# Nanobody mutations against a Trypanosoma stress-response A/B barrel protein

The surface this nanobody covers is largely helical, with some strand and an adjoining loop, and it mixes nonpolar side chains with a few polar and charged ones. It belongs to a stress-response A/B barrel domain-containing protein from Trypanosoma.

Target sequence: MPSVMHVALFRLRDGMDENKIASLLQAAREEIPGVVEIHFGANKVRSTKHGGLSTNDQTHALVSRHEHKEHFKNYILHPRHLELMQYICSFAVAPATVVNFYANERPHL

Starting nanobody: AVQLQASGGGFVQPGGSLRLSCAASGFTFSIFAIGWFRQAPGKEREFVSAIRNDGSRTYYADSVKGRFTISRDNSKNTVYLQMNSLRAEDTATYYCAAGFEIDDGEIWYAYWGQGTQVTVSS

Co-folded model of the target and the binder:
């Protein structure tokens, strides 16, 4: 059964409390079944080009991997995920851009 | 936790109109897509309409397309369902729900509100 990859890109204004976001991420990792990994970070690792790459003004990303689609559904609806999303989105200046896909499918493709 | 309250139901004659409201108490109502569902006695709950969190997309069941209009006012934390040209078959308890849109039109609902009764009869 393939795992699910979740990628969300955000445009966030300044002011997030680093301790609070770290705590919310840790609660999600520990309390939500089937979260294989979850990461949230600022868009700060730069290309060797002199600012020529477009980020479409995305300031942050959240990336997570979930054991199966059922785990991903339960994650999306889980109280710890809702709390995390409410905090992140309270800084959002635009709707998030989201991509979800199945990982580990047919390594030759 | 987010609480949802559906209101605006009532009795109306065929061809009439009603406007349902879905209001939430919660910090960030604007992060949710909102859907309307209905259930008549003895039938399964069915999808009616939904609106994306920023209002940029709306979705309708074929049975209501052209007659019902969904809208949202994020300044009032409210979603509306304008129901025109009502028919007896629209009689049901109407529920609103809040969730996250995973793909265009695919919304996974996290919270469900109390229903409001709509009765269309002569």
């Amino acid at each position: 059964m393939p795992s699910v990859m979740h990628v969300a890109l955000f445009r966030l204004r300044d002011g997030m409390d680093e301790n609070k976001i770290a705590s919310l991420l840790q609660a999600a990792r520990e309390e939500i079944p089937g979260v294989v990994e979850i990461h949230f970070g600022a868009n700060k690792v730069r290309s060797t080009k002199h600012g020529g790459l477009s980020t479409n003004d995305q300031t942050h990303a959240l990336v997570s991997r979930h054991e199966h689609k059922e785990h991903f559904k339960n994650y999306i609806l889980h109280p710890r995920h809702l709390e995390l999303m409410q905090y992140i989105c309270s800084f959002a200046v635009a709707p998030a851009t989201v991509v979800n896909f199945y990982a580990n499918e047919r390594p030759h493709l | 936790a987010v609480q949802l309250q559906a209101s605006g139901g009532g009795f109306v004659q065929p061809g009439g109109s009603l406007r349902l409201s879905c209001a939430a108490s919660g910090f960030t109502f604007s992060i949710f897509a909102i859907g309307w569902f209905r259930q008549a006695p003895g039938k399964e709950r069915e999808f009616v309409s939904a609106i994306r969190n920023d209002g940029s997309r709306t979705y309708y069941a074929d049975s209501v397309k052209g007659r019902f209009t969904i809208s949202r006012d994020n300044s009032k934390n409210t979603v509306y369902l304008q129901m025109n040209s009502l028919r007896a078959e629209d009689t049901a308890t109407y529920y609103c729900a809040a969730g996250f849109e995973i793909d265009d039109g695919e919304i996974w609902y996290a919270y469900w509100g109390q229903g409001t009764q709509v009765t269309v009869s002569s």

The structures here are predicted, and every effect on binding is judged by computation from the modelled interface, with nothing measured. Each mutant is made from the template, meaning the best design so far, and compared with it. Numbering runs sequentially along each chain and follows no antibody scheme.

## Threonine 28 to tyrosine

Changing the binder's threonine 28 to tyrosine, in CDR1, is expected to leave affinity about the same. Neither the starting design nor the mutant docks convincingly, so we cannot assign contacts to either side chain. Thr28 stays.

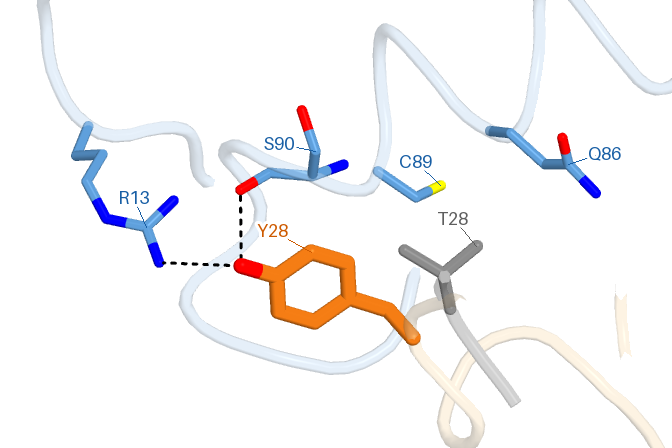
Threonine 28 to tyrosine, with the old side chain gray, the new one orange, and target Arg13, Gln86, Cys89 and Ser90 blue. Throughout, dashed lines are the polar contacts of just the one model drawn; the text counts only contacts that most of the models share.

## Phenylalanine 32 to isoleucine

Further along CDR1, phenylalanine 32 to isoleucine is expected to reduce affinity. A flat ring gives way to a branched aliphatic group, but without a reliable pose the reason for the loss is unclear.

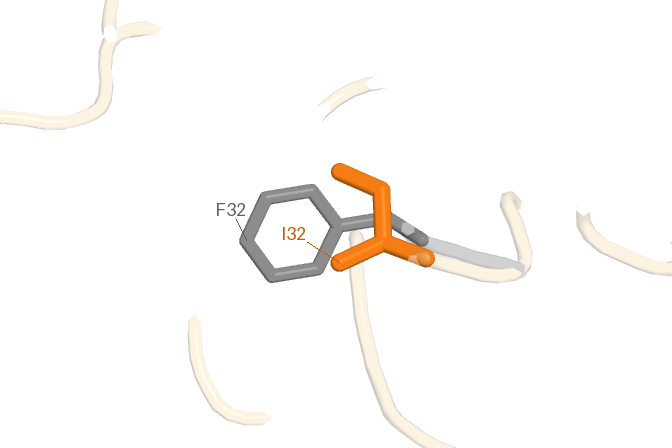
Phenylalanine 32 to isoleucine, with the template laid onto the mutant's pose and no target residue near enough to draw.

## Phenylalanine 100 to tyrosine

In CDR3, phenylalanine 100 to tyrosine lowers the expected affinity. The added hydroxyl would be costly to bury without a partner, though the binder's placement is too uncertain to show whether that happens.

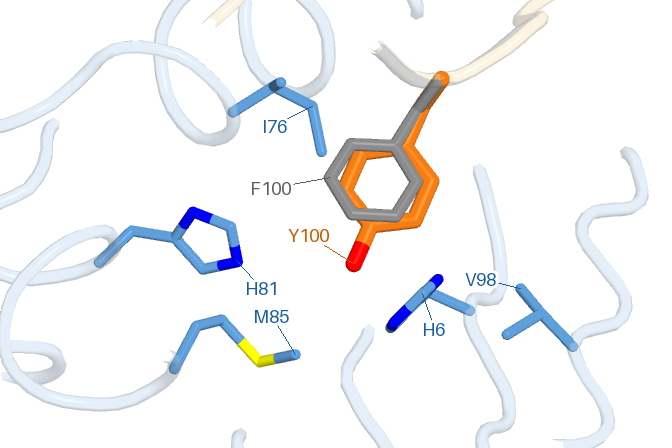
Phenylalanine 100 to tyrosine, overlaid in the mutant's pose beside target His6, Ile76, His81, Met85 and Val98.

## Aspartate 54 to isoleucine

The CDR2 mutation aspartate 54 to isoleucine is predicted to reduce affinity. It trades a carboxylate for a hydrocarbon, and neither model is dependable enough to explain why that hurts.

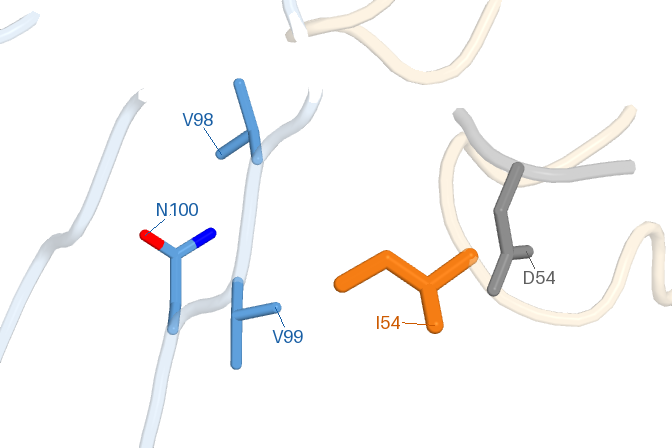
Aspartate 54 to isoleucine, overlaid in the mutant's pose near target Val98, Val99 and Asn100.

## Phenylalanine 100 to valine

With phenylalanine 100 to valine, affinity is expected to fall. The docking remains unresolved, but both a smaller hydrophobe and a more polar ring have now done worse, which suggests that this position favors nonpolar bulk.

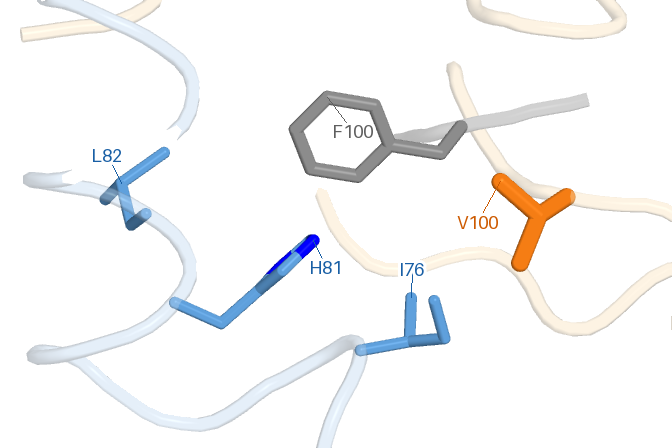
Phenylalanine 100 to valine, with target Ile76, His81 and Leu82.

## Tryptophan 108 to aspartate

Mutating tryptophan 108 to aspartate, in CDR3, is expected to reduce affinity. A short acid offers far less packing surface than an indole, although there are no trustworthy contacts to confirm this as the cause.

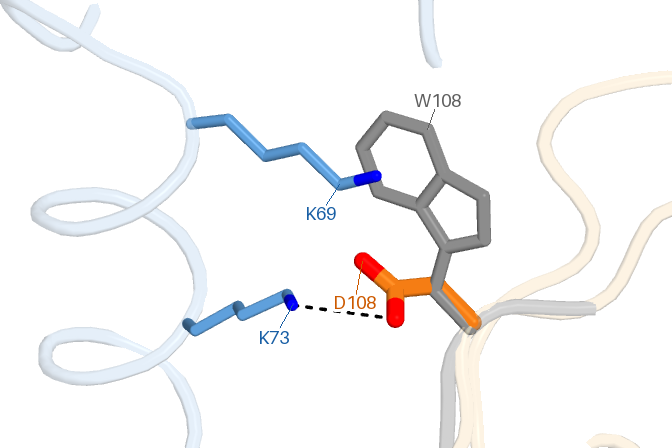
Tryptophan 108 to aspartate, overlaid in the mutant's pose near target Lys69 and Lys73.

## Phenylalanine 32 to asparagine

Phenylalanine 32 to asparagine makes no appreciable difference to predicted affinity. With the pose still unsettled, we cannot say why a small amide is tolerated where isoleucine is not. The starting design remains the template.

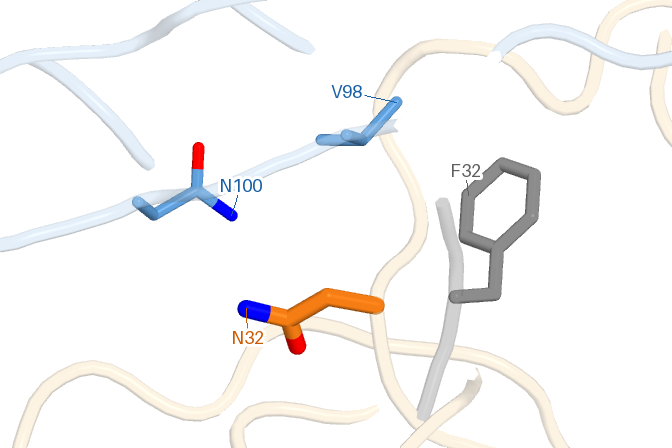
Phenylalanine 32 to asparagine, overlaid in the mutant's pose near target Val98 and Asn100.

## Serine 30 to leucine

Serine 30 to leucine, in CDR1, is expected to enhance affinity greatly. The serine version has no dependable placement, whereas this mutant settles onto the target with Leu30 against the loop formed by Ala92, Val93, Ala94 and Pro95.

These target side chains are all nonpolar and offer nothing to a serine hydroxyl. Leucine has the reach and the hydrocarbon surface to cover them, so it probably anchors CDR1. This mutant becomes the template.

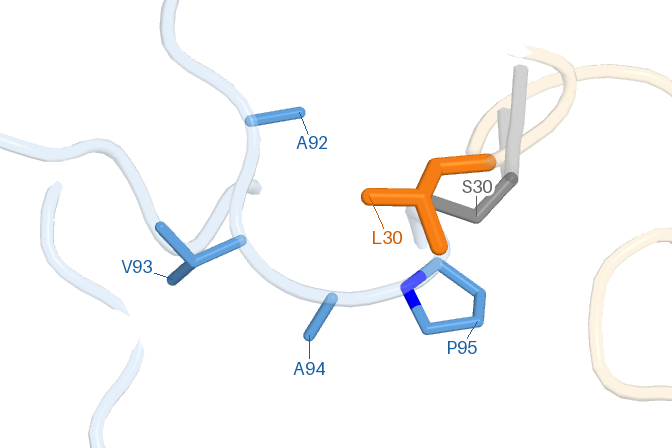
Serine 30 to leucine, overlaid in the mutant's pose with target Ala92, Val93, Ala94 and Pro95.

## Alanine 110 to tyrosine

For alanine 110 to tyrosine, in CDR3, the prediction is a large loss of affinity. In the template, the alanine methyl rests against target Leu82; with tyrosine, the binder no longer has a well-defined pose. The ring is probably too large for that spot, and Ala110 is kept.

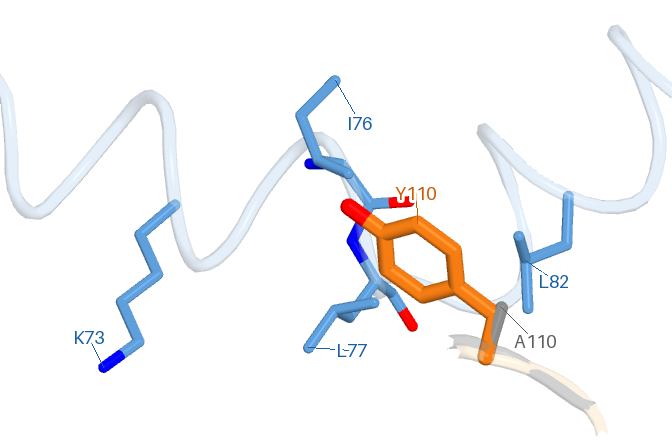
Alanine 110 to tyrosine, overlaid in the template's pose with target Lys73, Ile76, Leu77 and Leu82.

## Phenylalanine 32 to tyrosine

Changing phenylalanine 32 to tyrosine is expected to enhance affinity. Phe32 only grazes Cys89 on the target's helical surface, while Tyr32 lies against it. Keeping the ring and extending it by a hydroxyl may close a small gap. Isoleucine and asparagine both lack that reach, though they come from a template without Leu30 and are not strictly comparable. Tyr32 is carried forward.

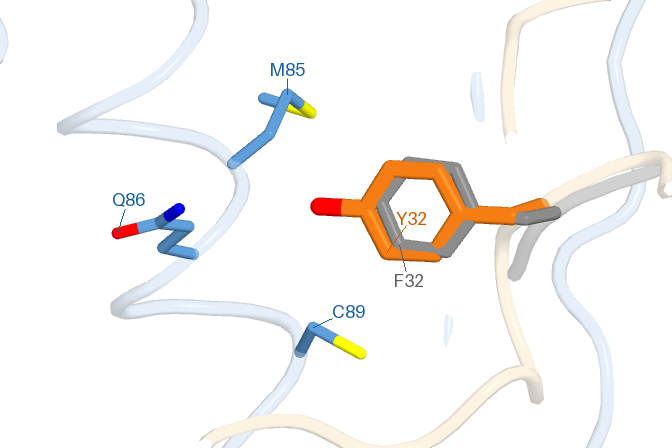
Phenylalanine 32 to tyrosine, with target Met85, Gln86 and Cys89.

## Tryptophan 108 to lysine

Tryptophan 108 to lysine raises the expected affinity. The indole lies across target Lys73, Ile76 and Leu77, and lysine keeps the contacts with Ile76 and Leu77. Target Lys73 now forms a salt bridge with binder Glu106 and packs with binder Ile102. Over in CDR2, Asn53 gains contact with target Pro95.

Simple charge attraction is an unlikely explanation, since the mutation puts a lysine near a lysine. More plausibly, its methylene chain preserves the nonpolar packing while leaving room for neighboring residues to engage Lys73. Aspartate would be too short and polar to supply that packing. Lys108 joins Leu30 and Tyr32 in the template.

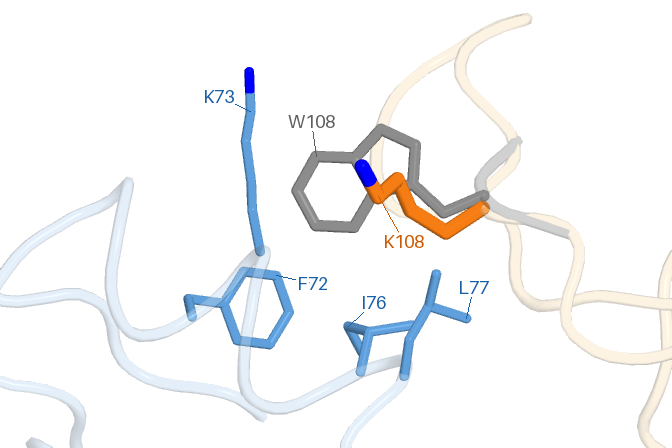
Tryptophan 108 to lysine, with target Phe72, Lys73, Ile76 and Leu77.

## Threonine 28 to isoleucine

Threonine 28 to isoleucine is expected to reduce affinity sharply. Thr28 touches target Cys89; isoleucine keeps that contact and adds Ser90, and binder Leu30 gains a main-chain hydrogen bond with target Ala96. However, binder Ile31 loses target Met85, and binder Asn53 loses Pro95.

The larger side chain may nudge CDR1 out of its preferred seating, but this mix of gains and losses does not readily explain so large a drop. The template keeps Thr28.

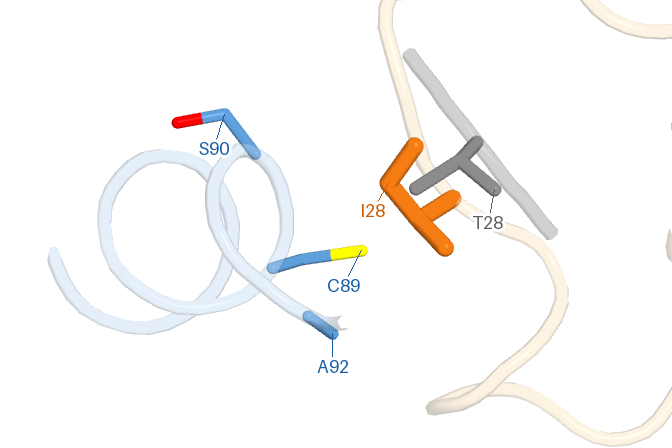
Threonine 28 to isoleucine, with target Cys89, Ser90 and Ala92.

## Leucine 30 to glycine

With leucine 30 to glycine, expected affinity falls steeply. Where leucine covers the target loop from Ala92 to Pro95, glycine merely brushes Pro95 and Ala96. Binder Phe27 replaces Thr28 against target Cys89, and binder Asn53 comes away from Pro95. This supports the reading of Leu30 as an anchor, though glycine's flexibility may add to the cost.

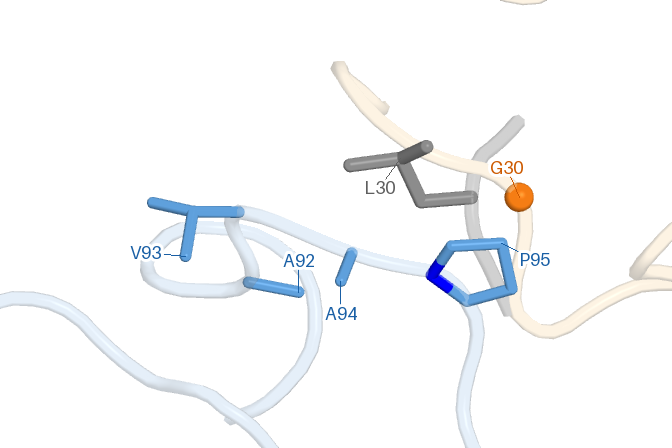
Leucine 30 to glycine, with target Ala92, Val93, Ala94 and Pro95.

## Alanine 110 to methionine

Mutating alanine 110 to methionine is predicted to reduce affinity substantially. Alanine's close contact with target Leu82 becomes a glancing one with Leu77 and Leu82, and the binder shifts. Its Phe100 and Ile102 pick up target Leu77, and its Asp103 forms a salt bridge with Lys69. Meanwhile, in CDR1, Leu30 loses target Val93, and Ile31 loses target Phe10 and Ala96.

Taken with the tyrosine result, this suggests that bulk at position 110 levers the binder out of place, at a cost the new contacts do not repay.

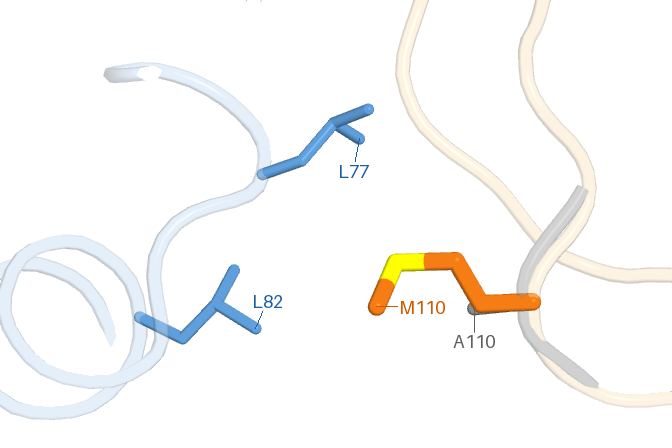
Alanine 110 to methionine, overlaid in the mutant's pose with target Leu77 and Leu82.

## Leucine 30 to histidine

Leucine 30 to histidine brings a large reduction in expected affinity. Leucine's fit along target Ala92 to Pro95 gives way to a complex that cannot be modelled with confidence. Histidine has comparable bulk but is flat and polar, so size alone does not seem to satisfy this loop. Leu30 stays.

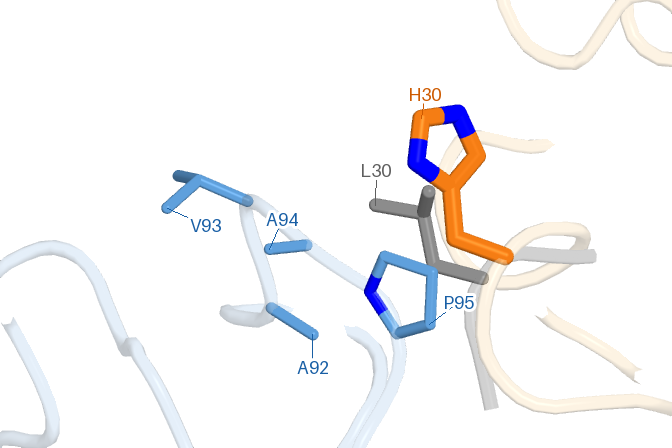
Leucine 30 to histidine, with target Ala92, Val93, Ala94 and Pro95.

## Phenylalanine 100 to alanine

Phenylalanine 100 to alanine is expected to reduce affinity severely. The ring sits among target Ile76, His81, Leu82 and Met85, of which alanine reaches only Ile76. Elsewhere, binder Phe27 gains target Cys89 and Ser90, and Leu30 makes a main-chain hydrogen bond to Ala96. Binder Thr28, Ile31 and Asn53 lose target Cys89, Phe10 and Pro95, respectively.

A mostly nonpolar pocket suited to a phenyl ring would account for all the mutants here: alanine and valine underfill it, and tyrosine brings an unwelcome hydroxyl. Phe100 is retained.

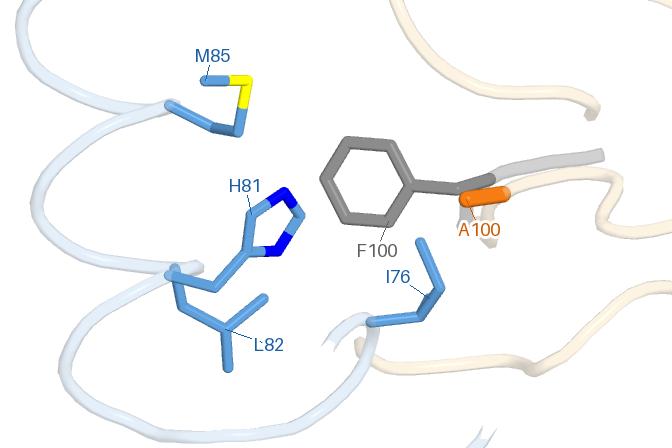
Phenylalanine 100 to alanine, with target Ile76, His81, Leu82 and Met85.

## Serine 30 to leucine, phenylalanine 32 to tyrosine and tryptophan 108 to lysine together

The best design of the series carries these three mutations, and its predicted affinity is far higher than that of the starting nanobody. Its interface is modelled with confidence.

Final sequence: AVQLQASGGGFVQPGGSLRLSCAASGFTFLIYAIGWFRQAPGKEREFVSAIRNDGSRTYYADSVKGRFTISRDNSKNTVYLQMNSLRAEDTATYYCAAGFEIDDGEIKYAYWGQGTQVTVSS

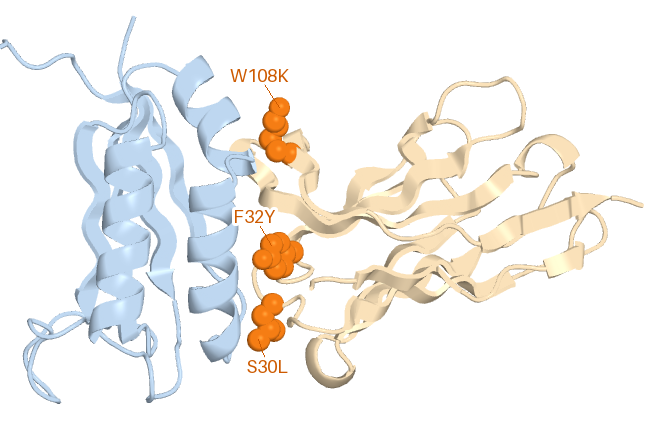
The whole final complex, with the target pale blue, the binder pale orange, and side chains that differ from the start as orange spheres.

Against this target, the predictions favor two nonpolar anchors. One is an aliphatic side chain at binder position 30, where leucine covers the target loop from Ala92 to Pro95. The other is a plain phenyl ring at position 100, set among the helical residues Ile76, His81, Leu82 and Met85. Around them, the models prefer a small alanine at 110 against target Leu82, a long, slender lysine at 108 over Ile76 and Leu77, and threonine at 28 and tyrosine at 32 near Cys89.

Several unmutated residues also carry the modelled interface, though their individual worth is untested. Binder Ile31 contacts target Phe10, Met85, Cys89 and Ala96, while binder Ile102 lies on Phe72, Lys73 and Ile76 and hydrogen bonds through its backbone to target Asn100. Further polar links join binder Asn53 to the backbone of target Ala96, Glu106 to Lys73, and Tyr111 to Gln86.

The predictions argue against a tiny or polar residue at binder position 30, a smaller or hydroxylated one at 100, and bulk at 110. They also disfavor aspartate at 108 and isoleucine at 28, 32 or 54, so added hydrophobicity appears to help only where the shape fits.